The target was a HigA-family addiction module antidote protein from Oxalobacteraceae, or possibly one domain of it. Its binding site was a largely hydrophobic strip, bordered by charged side chains, that ran from the N-terminal loop along a helix to neighboring loops and helices.

Target sequence: MITMHPGEYLSEVYLEPLGMTQSDLAKRLQVDKSSVSRVISGKADLSAEMAVRLSNVFDLSAEAWMEMQATHSLMLARKSFAVVKLFRTQR

Starting minibinder, 69 residues: QKKNYDDEEARIRIFARKMLFFYRYGKENGLSIEDIRELFKDEVERNGVDFSKAFKLFLELLEEAEEEQ

Predicted complex (target, then binder):
């Protein structure tokens, strides 16, 4: 089961194959390196402002970044309330 | 000068990684390799990238990951 983490996607899909460091990205985004580091490590959610900034650097839209974050956040919430899939089997 | 972020080879690597990421995530839900082809072909070509090269690299990366088992 793979957790779709926006920071992992950013790092694995864009930074690594491009040879771009977190510092390089932060300069291009005009944000502190800590902002990038926290998103990549999962210590901070990917905000709408960050999504817009990322969409100006890479070929993924701000809407796609936000959808990825929402999917991840929902996955975490579902694990926190981990009631095994229940479905009405009688009626 | 290590910032060749927008050459075709880099875009090929990025799309191959996108396909690999989606395939591994979607395989649990029955997503097939042919589904990946259908999902990504138009997007990759719209971005001016050779889809055949990106898809071939995706398959190579997938094979490498499986060989590590």
């Amino acid at each position: 089961m793979i957790t779709m983490h926006p920071g992992e996607y950013l790092s694995e899909v864009y930074l690594e194959p491009l040879g771009m460091t977190q510092s390089d990205l932060a300069k291009r985004l005009q944000v502190d390196k800590s902002s990038v580091s926290r998103v990549i490590s999962g210590k901070a959610d990917l905000s709408a402002e960050m999504a817009v900034r990322l969409s100006n650097v890479f070929d993924l839209s701000a809407e796609a970044w936000m959808e990825m974050q929402a999917t991840h956040s929902l996955m975490l919430a579902r694990k926190s309330f981990a009631v095994v899939k229940l479905f009405r089997t009688q009626r | 000068q290590k910032k060749n972020y927008d050459d075709e080879e880099a875009r090929i690597r990025i799309f191959a990684r996108k396909m690999l990421f989606f395939y591994r995530y979607g395989k649990e839900n029955g997503l097939s390799i042919e589904d990946i082809r259908e999902l990504f072909k138009d997007e990759v070509e719209r971005n001016g990238v050779d889809f055949s090269k990106a898809f071939k690299l995706f398959l190579e990366l997938l094979e490498e990951a499986e060989e590590e088992q």

All structures and binding effects described here came from computed models of the complex, not from measurement.

The binder lay on the site mainly through its first helix. Its Ile14 rested against target Tyr14 and Leu18, its Arg17 against target Val13, and its Arg13 hydrogen-bonded to the backbone of target Pro17. Binder Lys18 touched target Val13, hydrogen-bonded to target Tyr14 and formed a salt bridge with target Asp59. Binder Phe21, Phe22 and Tyr25 gathered around target Met4, with Phe21 also meeting target Tyr9. In the loop before the helix, binder Tyr5 covered target Leu18, Met20 and Arg28.

## Design 1

I14M+Y25L came out behind the starting sequence in the prediction. Binder Met14 kept target Tyr14 but exchanged Leu18 for Pro17, which binder Arg13 now also leaned on. Binder Leu25 reached target Ile2 and Thr3 as well as Met4. The added contacts may not have repaid the loss of branched isoleucine against target Leu18, although neither replacement was tested alone.

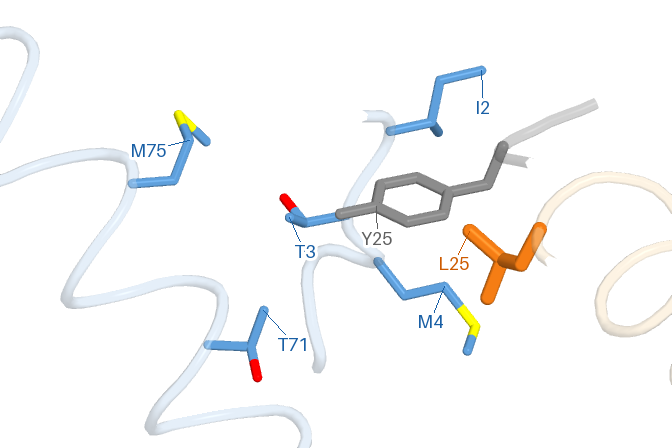
Y25L beside target Ile2, Thr3 and Met4, with the old side chain gray, the new one orange and target residues blue. Only one of the repeated predictions is pictured each time, with dashes for its possible hydrogen bonds; the description keeps to bonds found in a majority of the models.

## Design 2

With K3L+Y5E+I14P+F21I, the binder fell far behind in the prediction and could not be placed reliably. The replacements removed the rings that had met target Leu18 and Met4. Proline, which lacks a backbone amide hydrogen, may also have disrupted the binding helix where it crossed target Tyr14.

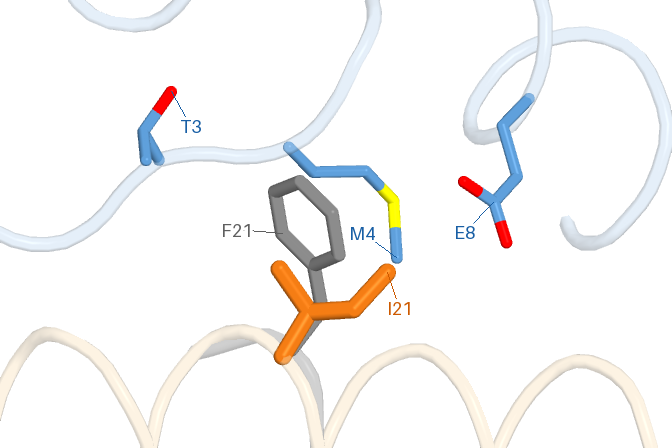
F21I near target Thr3, Met4 and Glu8, with the old binder overlaid on the new pose.

## Design 3

Y5E+R13L+R24G+E28Q came out behind, with an uncertain binding position. Glutamate put a charge where binder Tyr5 had covered target Leu18 and Met20, and a leucine side chain could not supply the hydrogen bond to target Pro17. Binder Arg24 and Glu28 had made no lasting contacts, though glycine could have loosened the helix.

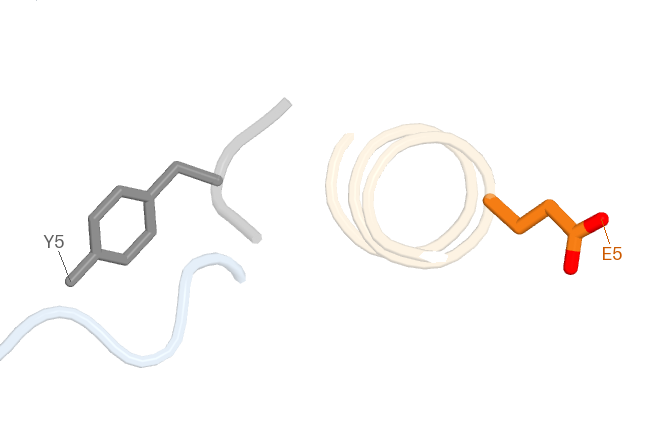
Y5E with the old binder overlaid on the new pose and no target residue near enough to draw.

## Design 4

The prediction put K3N+Y5L+F21W+E28M probably behind. The larger binder Trp21 added target Glu8 and Val13 to Met4 and Tyr9, and binder Ile14 gained target Pro17. However, binder Phe22 lost target Met4, and binder Leu5 kept none of the tyrosine's contacts. The other new side chains found no steady partner. The losses may have outweighed the larger ring's reach.

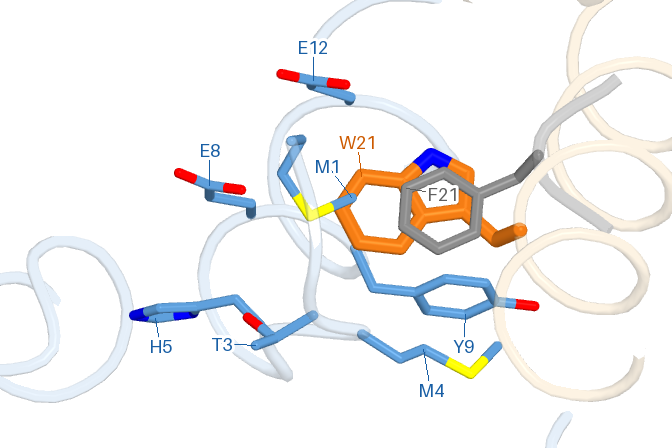
F21W among target Met4, Glu8, Tyr9 and Glu12.

## Design 5

R13V+K18V came out far behind, and no dependable arrangement emerged. Valine could reproduce neither binder Arg13's hydrogen bond to target Pro17 nor binder Lys18's bonds to target Tyr14 and Asp59. Such directional interactions plausibly held the helix in register on an otherwise oily surface.

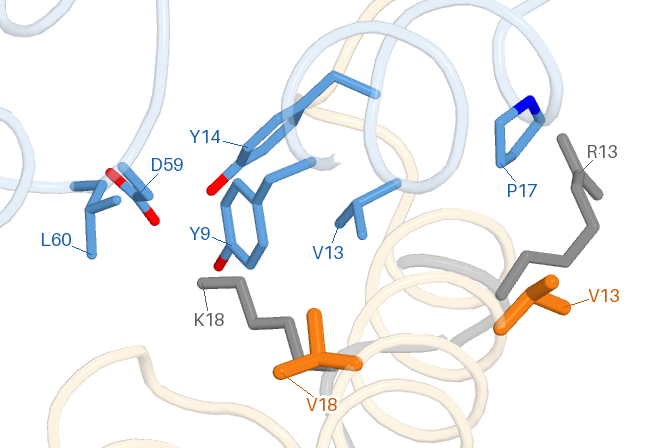
R13V+K18V near target Val13, Tyr14, Pro17 and Asp59.

## Design 6

K3R+K18S landed far behind in the prediction, without a settled binding mode. Binder Lys3 had only grazed target Arg28, so position 18 was the likelier cause. Serine is polar but uncharged, and was probably too short to link target Tyr14 and Asp59 as lysine had.

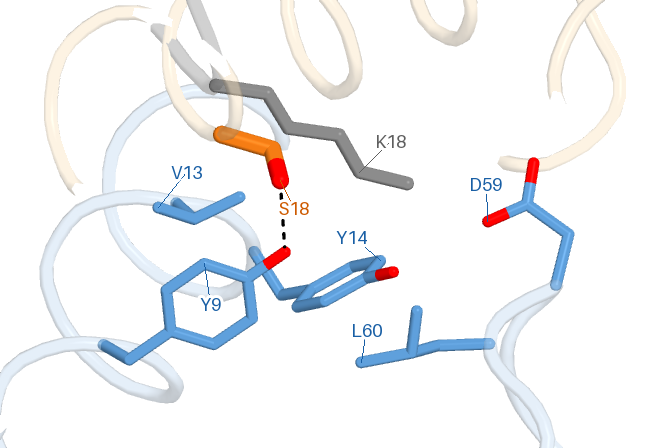
K18S facing target Val13, Tyr14 and Asp59.

## Design 7

For R13F+Y25F, the predicted result was far behind, and the binder's placement became doubtful. At binder position 25, beside target Met4, only a hydroxyl was removed. Position 13 lost both its charge and its side-chain donor to the target Pro17 backbone, a more drastic change that may have mattered more.

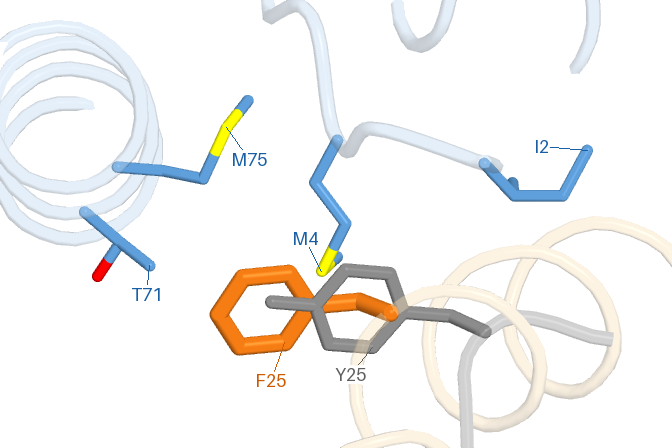
Y25F near target Ile2, Met4, Thr71 and Met75.

## Design 8

Y5V+F21N came out behind and gave no well-defined complex. Valine offered less surface than binder Tyr5 had spread over target Leu18, Met20 and Arg28. Asparagine put a small polar amide where binder Phe21 had met target Met4 and Tyr9, so both ends of the interface probably lost hydrophobic cover.

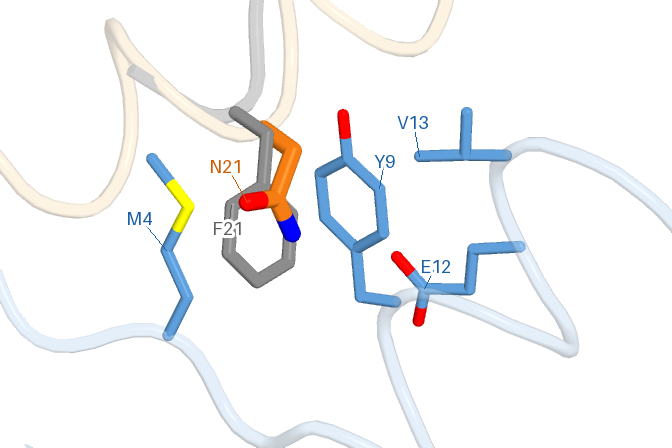
F21N opposite target Met4, Tyr9, Glu12 and Val13.

## Design 9

The combination K3I+I14F+F15V+F21Y fell far behind, with no reliable fit to the target. Phenylalanine may have been too bulky for binder Ile14's place against target Tyr14 and Leu18, and tyrosine brought a hydroxyl to the ring beside target Met4. Binder Lys3 and Phe15 had made only glancing contacts.

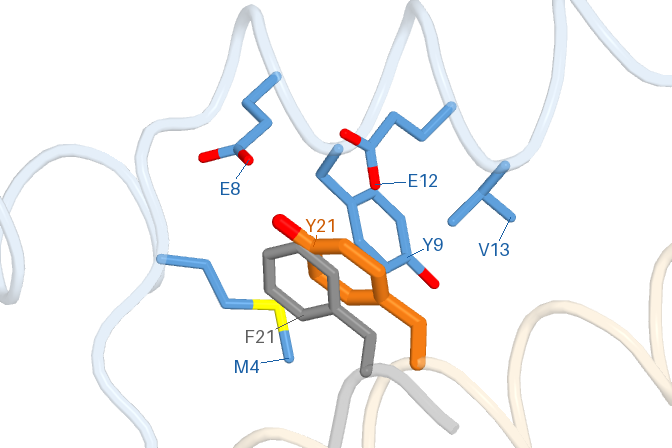
F21Y beside target Met4, Glu8, Tyr9 and Val13.

## Design 10

Y5F+K18I+F21I+Y25L came out far behind in the prediction, and its position on the target was unresolved. All the new side chains were hydrophobic, but the binder gave up Lys18's bonds to target Tyr14 and Asp59 along with rings around target Met4. Hydrophobicity alone apparently could not substitute for shape and polar pairing.

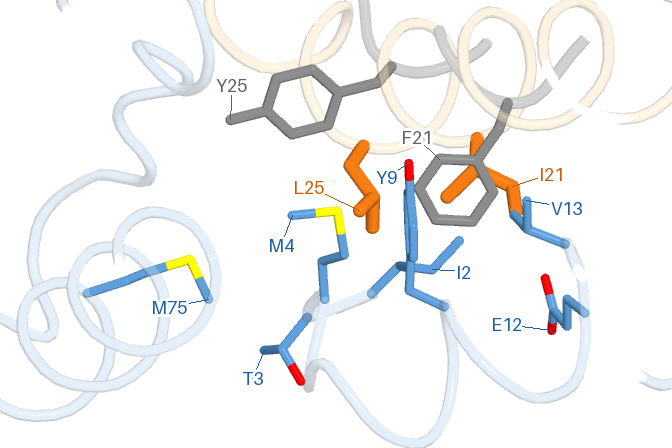
F21I+Y25L near target Ile2, Met4, Tyr9 and Val13.

## Design 11

Y25N+N47H came out ahead in the prediction and replaced the starting sequence as the working design. Binder Asn25 still lay against target Met4, while position 47, on the second helix, had no steady target contact before or after. These local contacts did not explain the gain.

In the new working design, binder Arg17 met target Val13 and Pro17 and formed a salt bridge with target Glu16. Binder Phe21 lay among target Met4, Glu8, Tyr9, Glu12 and Val13.

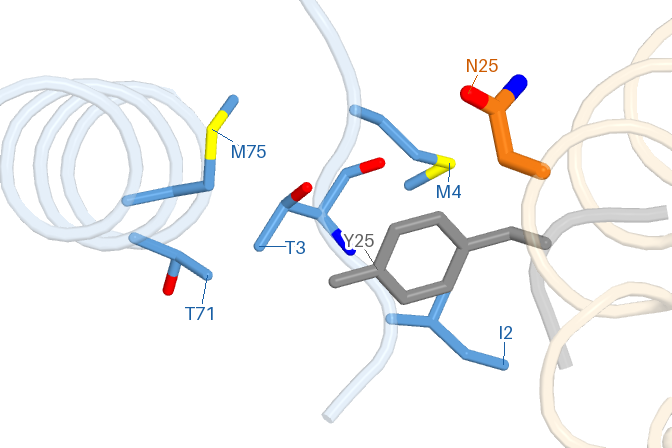
Y25N next to target Ile2, Thr3 and Met4.

## Design 12

K3H+I14E+F15V+L31F left the binder far behind the working design, with no trustworthy placement. Glutamate at binder position 14 would have put a carboxylate against target Tyr14 and Leu18, probably a costly burial. Binder Lys3 had made a backbone hydrogen bond with target Arg28, whereas binder Phe15 and Leu31 had merely brushed the target.

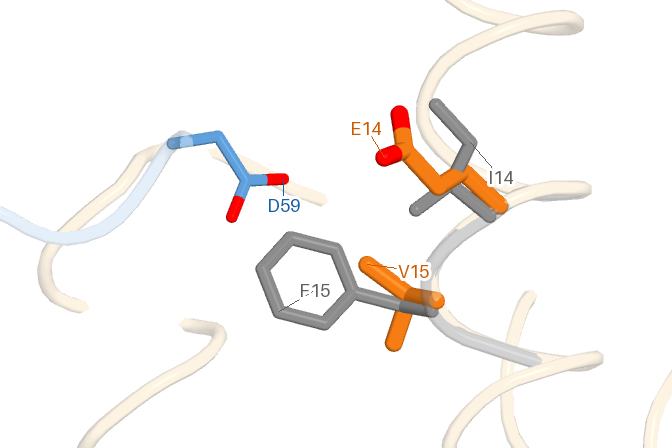
I14E+F15V near target Asp59, with the old binder overlaid on the new pose.

## Design 13

The prediction placed F15A+R17T+K18H+F21G far behind and could not settle on a complex. The binder lost the long basic side chains that had paired with target Glu16 and Asp59, and glycine erased the ring lying between target Met4 and Val13. Any of these losses could have contributed.

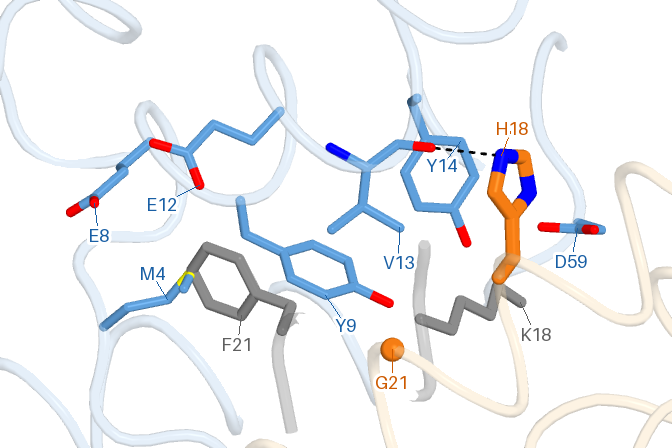
K18H+F21G opposite target Met4, Tyr9, Val13, Tyr14 and Asp59.

## Design 14

K3F+Y5M+A10V+F15W came out ahead, and all four replacements joined the working design. In place of lysine's backbone hydrogen bond, binder Phe3 spread over target Leu18, Met20, Asp24 and Arg28, largely the patch that binder Tyr5 had held. Flexible binder Met5 kept target Leu18 and reached Phe58 and Asp59.

Binder Val10 and Trp15, like their predecessors, only skimmed target Leu18 and Asp59 respectively. Wider nonpolar coverage by the loop was therefore a plausible reason for the gain, though no replacement was isolated.

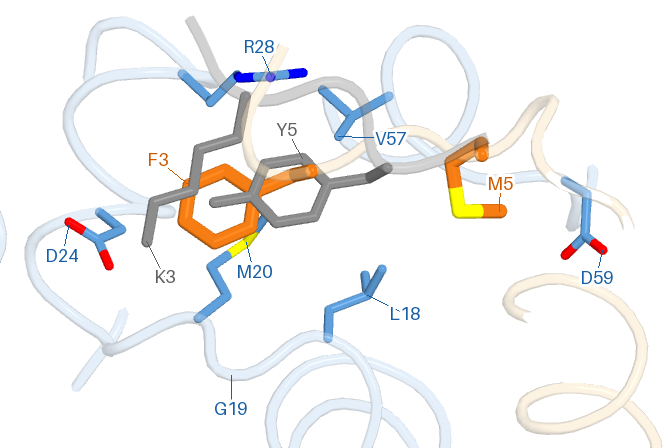
K3F+Y5M near target Leu18, Met20, Asp24, Arg28 and Asp59, with the old binder overlaid on the new pose.

## Design 15

K2N+E43D came out about level in the prediction and was not carried forward. Neither binder position, one in the leading loop and one on the second helix, engaged the target steadily before or after, which was consistent with the unchanged result.

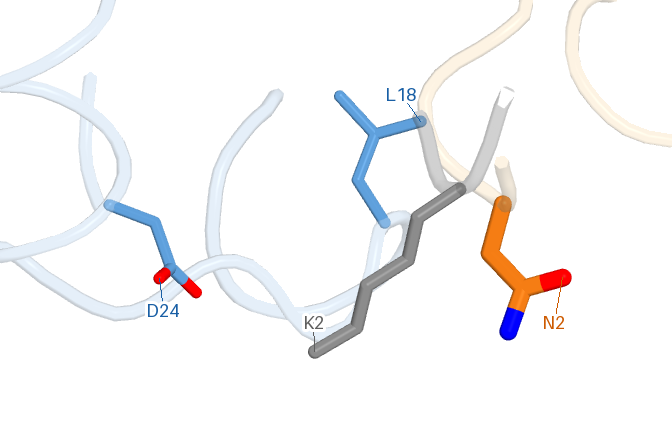
K2N with target Leu18 and Asp24.

## Design 16

With Q1S+M5I+K18R+N25M, the design came out far behind. Binder Arg18 preserved the bonds to target Tyr14 and Asp59 and added a hydrogen bond to target Tyr9. However, binder Ile5 traded target Leu18 for Tyr14, binder Ile14 also lost target Leu18, and binder Phe3 lost target Arg28. Binder Met25 only grazed target Met4 and its neighbors, and position 1 stayed marginal. The extra hydrogen bond seemingly could not offset the looser packing.

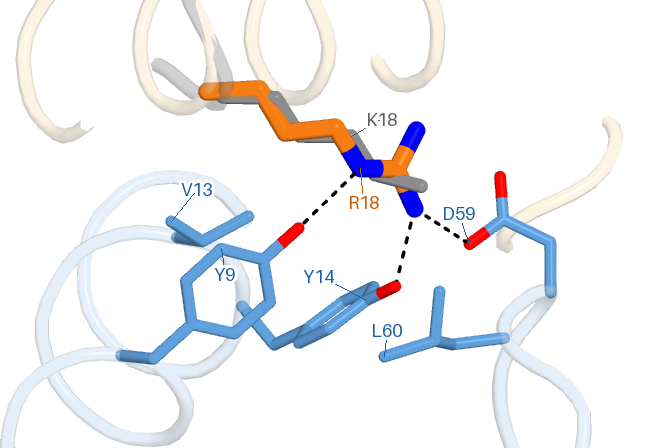
K18R among target Tyr9, Val13, Tyr14 and Asp59.

## Design 17

Q1N+M5A+R17N+N25I came out behind in the prediction. Binder Asn1 and Ala5 made no steady contact, and binder Asn17 kept target Pro17 but lost Val13 and the Glu16 salt bridge. Binder Ile25 added target Ile2, binder Arg13 settled against target Pro17, and binder Phe3 exchanged target Asp24 for Phe58. Meanwhile, binder Lys18 and Phe22 stopped packing against target Tyr14 and Met4 respectively. Shortening positions 5 and 17 probably cost more than the rearrangement recovered.

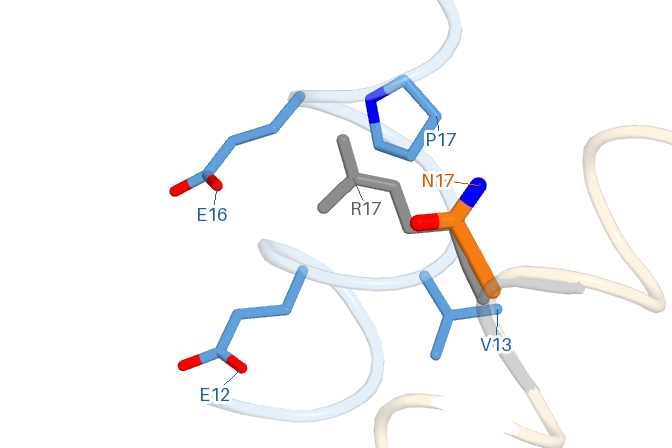
R17N near target Glu12, Val13, Glu16 and Pro17.

## What the predictions favored

Design 14 was the best overall, carrying K3F+Y5M+A10V+F15W+Y25N+N47H. It came out far ahead of the start, with a confidently predicted interface.

Final sequence: QKFNMDDEEVRIRIWARKMLFFYRNGKENGLSIEDIRELFKDEVERHGVDFSKAFKLFLELLEEAEEEQ

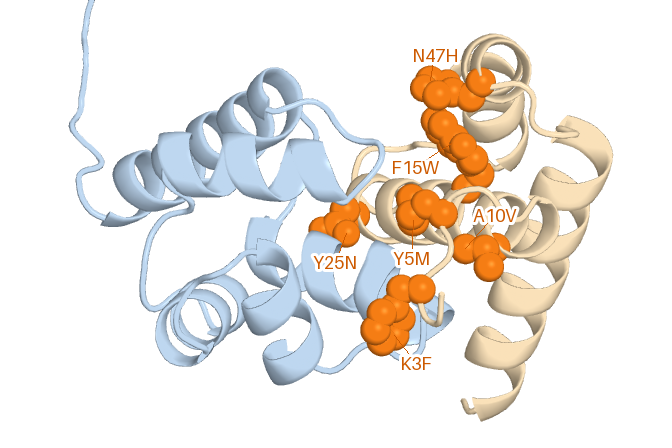
The whole final complex, with the target pale blue, the binder pale orange and side chains that differ from the start as orange spheres.

The predictions favored a helix with closely fitted hydrophobic side chains: binder Ile14 against target Tyr14, Pro17 and Leu18, binder Phe21 between target Met4 and Val13, and binder Phe22 against target Ile2 and Met4. Between them, long basic side chains suited the acidic border, with binder Arg17 pairing with target Glu16 and binder Lys18 linking target Tyr14 and Asp59.

In the leading loop, the preferred combination was an aromatic ring at binder position 3 and methionine at 5, both meeting target Leu18. At the other end, small amides sufficed, with binder Asn25 against target Met4 and binder Asn29 hydrogen-bonded to the backbone of target Met1.

Because replacements always came in groups, the warnings are inferences. Every design that replaced binder Lys18 fell far behind, even with arginine, and none that replaced binder Arg13, Ile14, Arg17 or Phe21 came out ahead. The predictions thus argued against removing the salt bridges, putting charge or helix-breaking residues on the hydrophobic face, and gaining new contacts at the expense of packing around target Leu18 and Met4.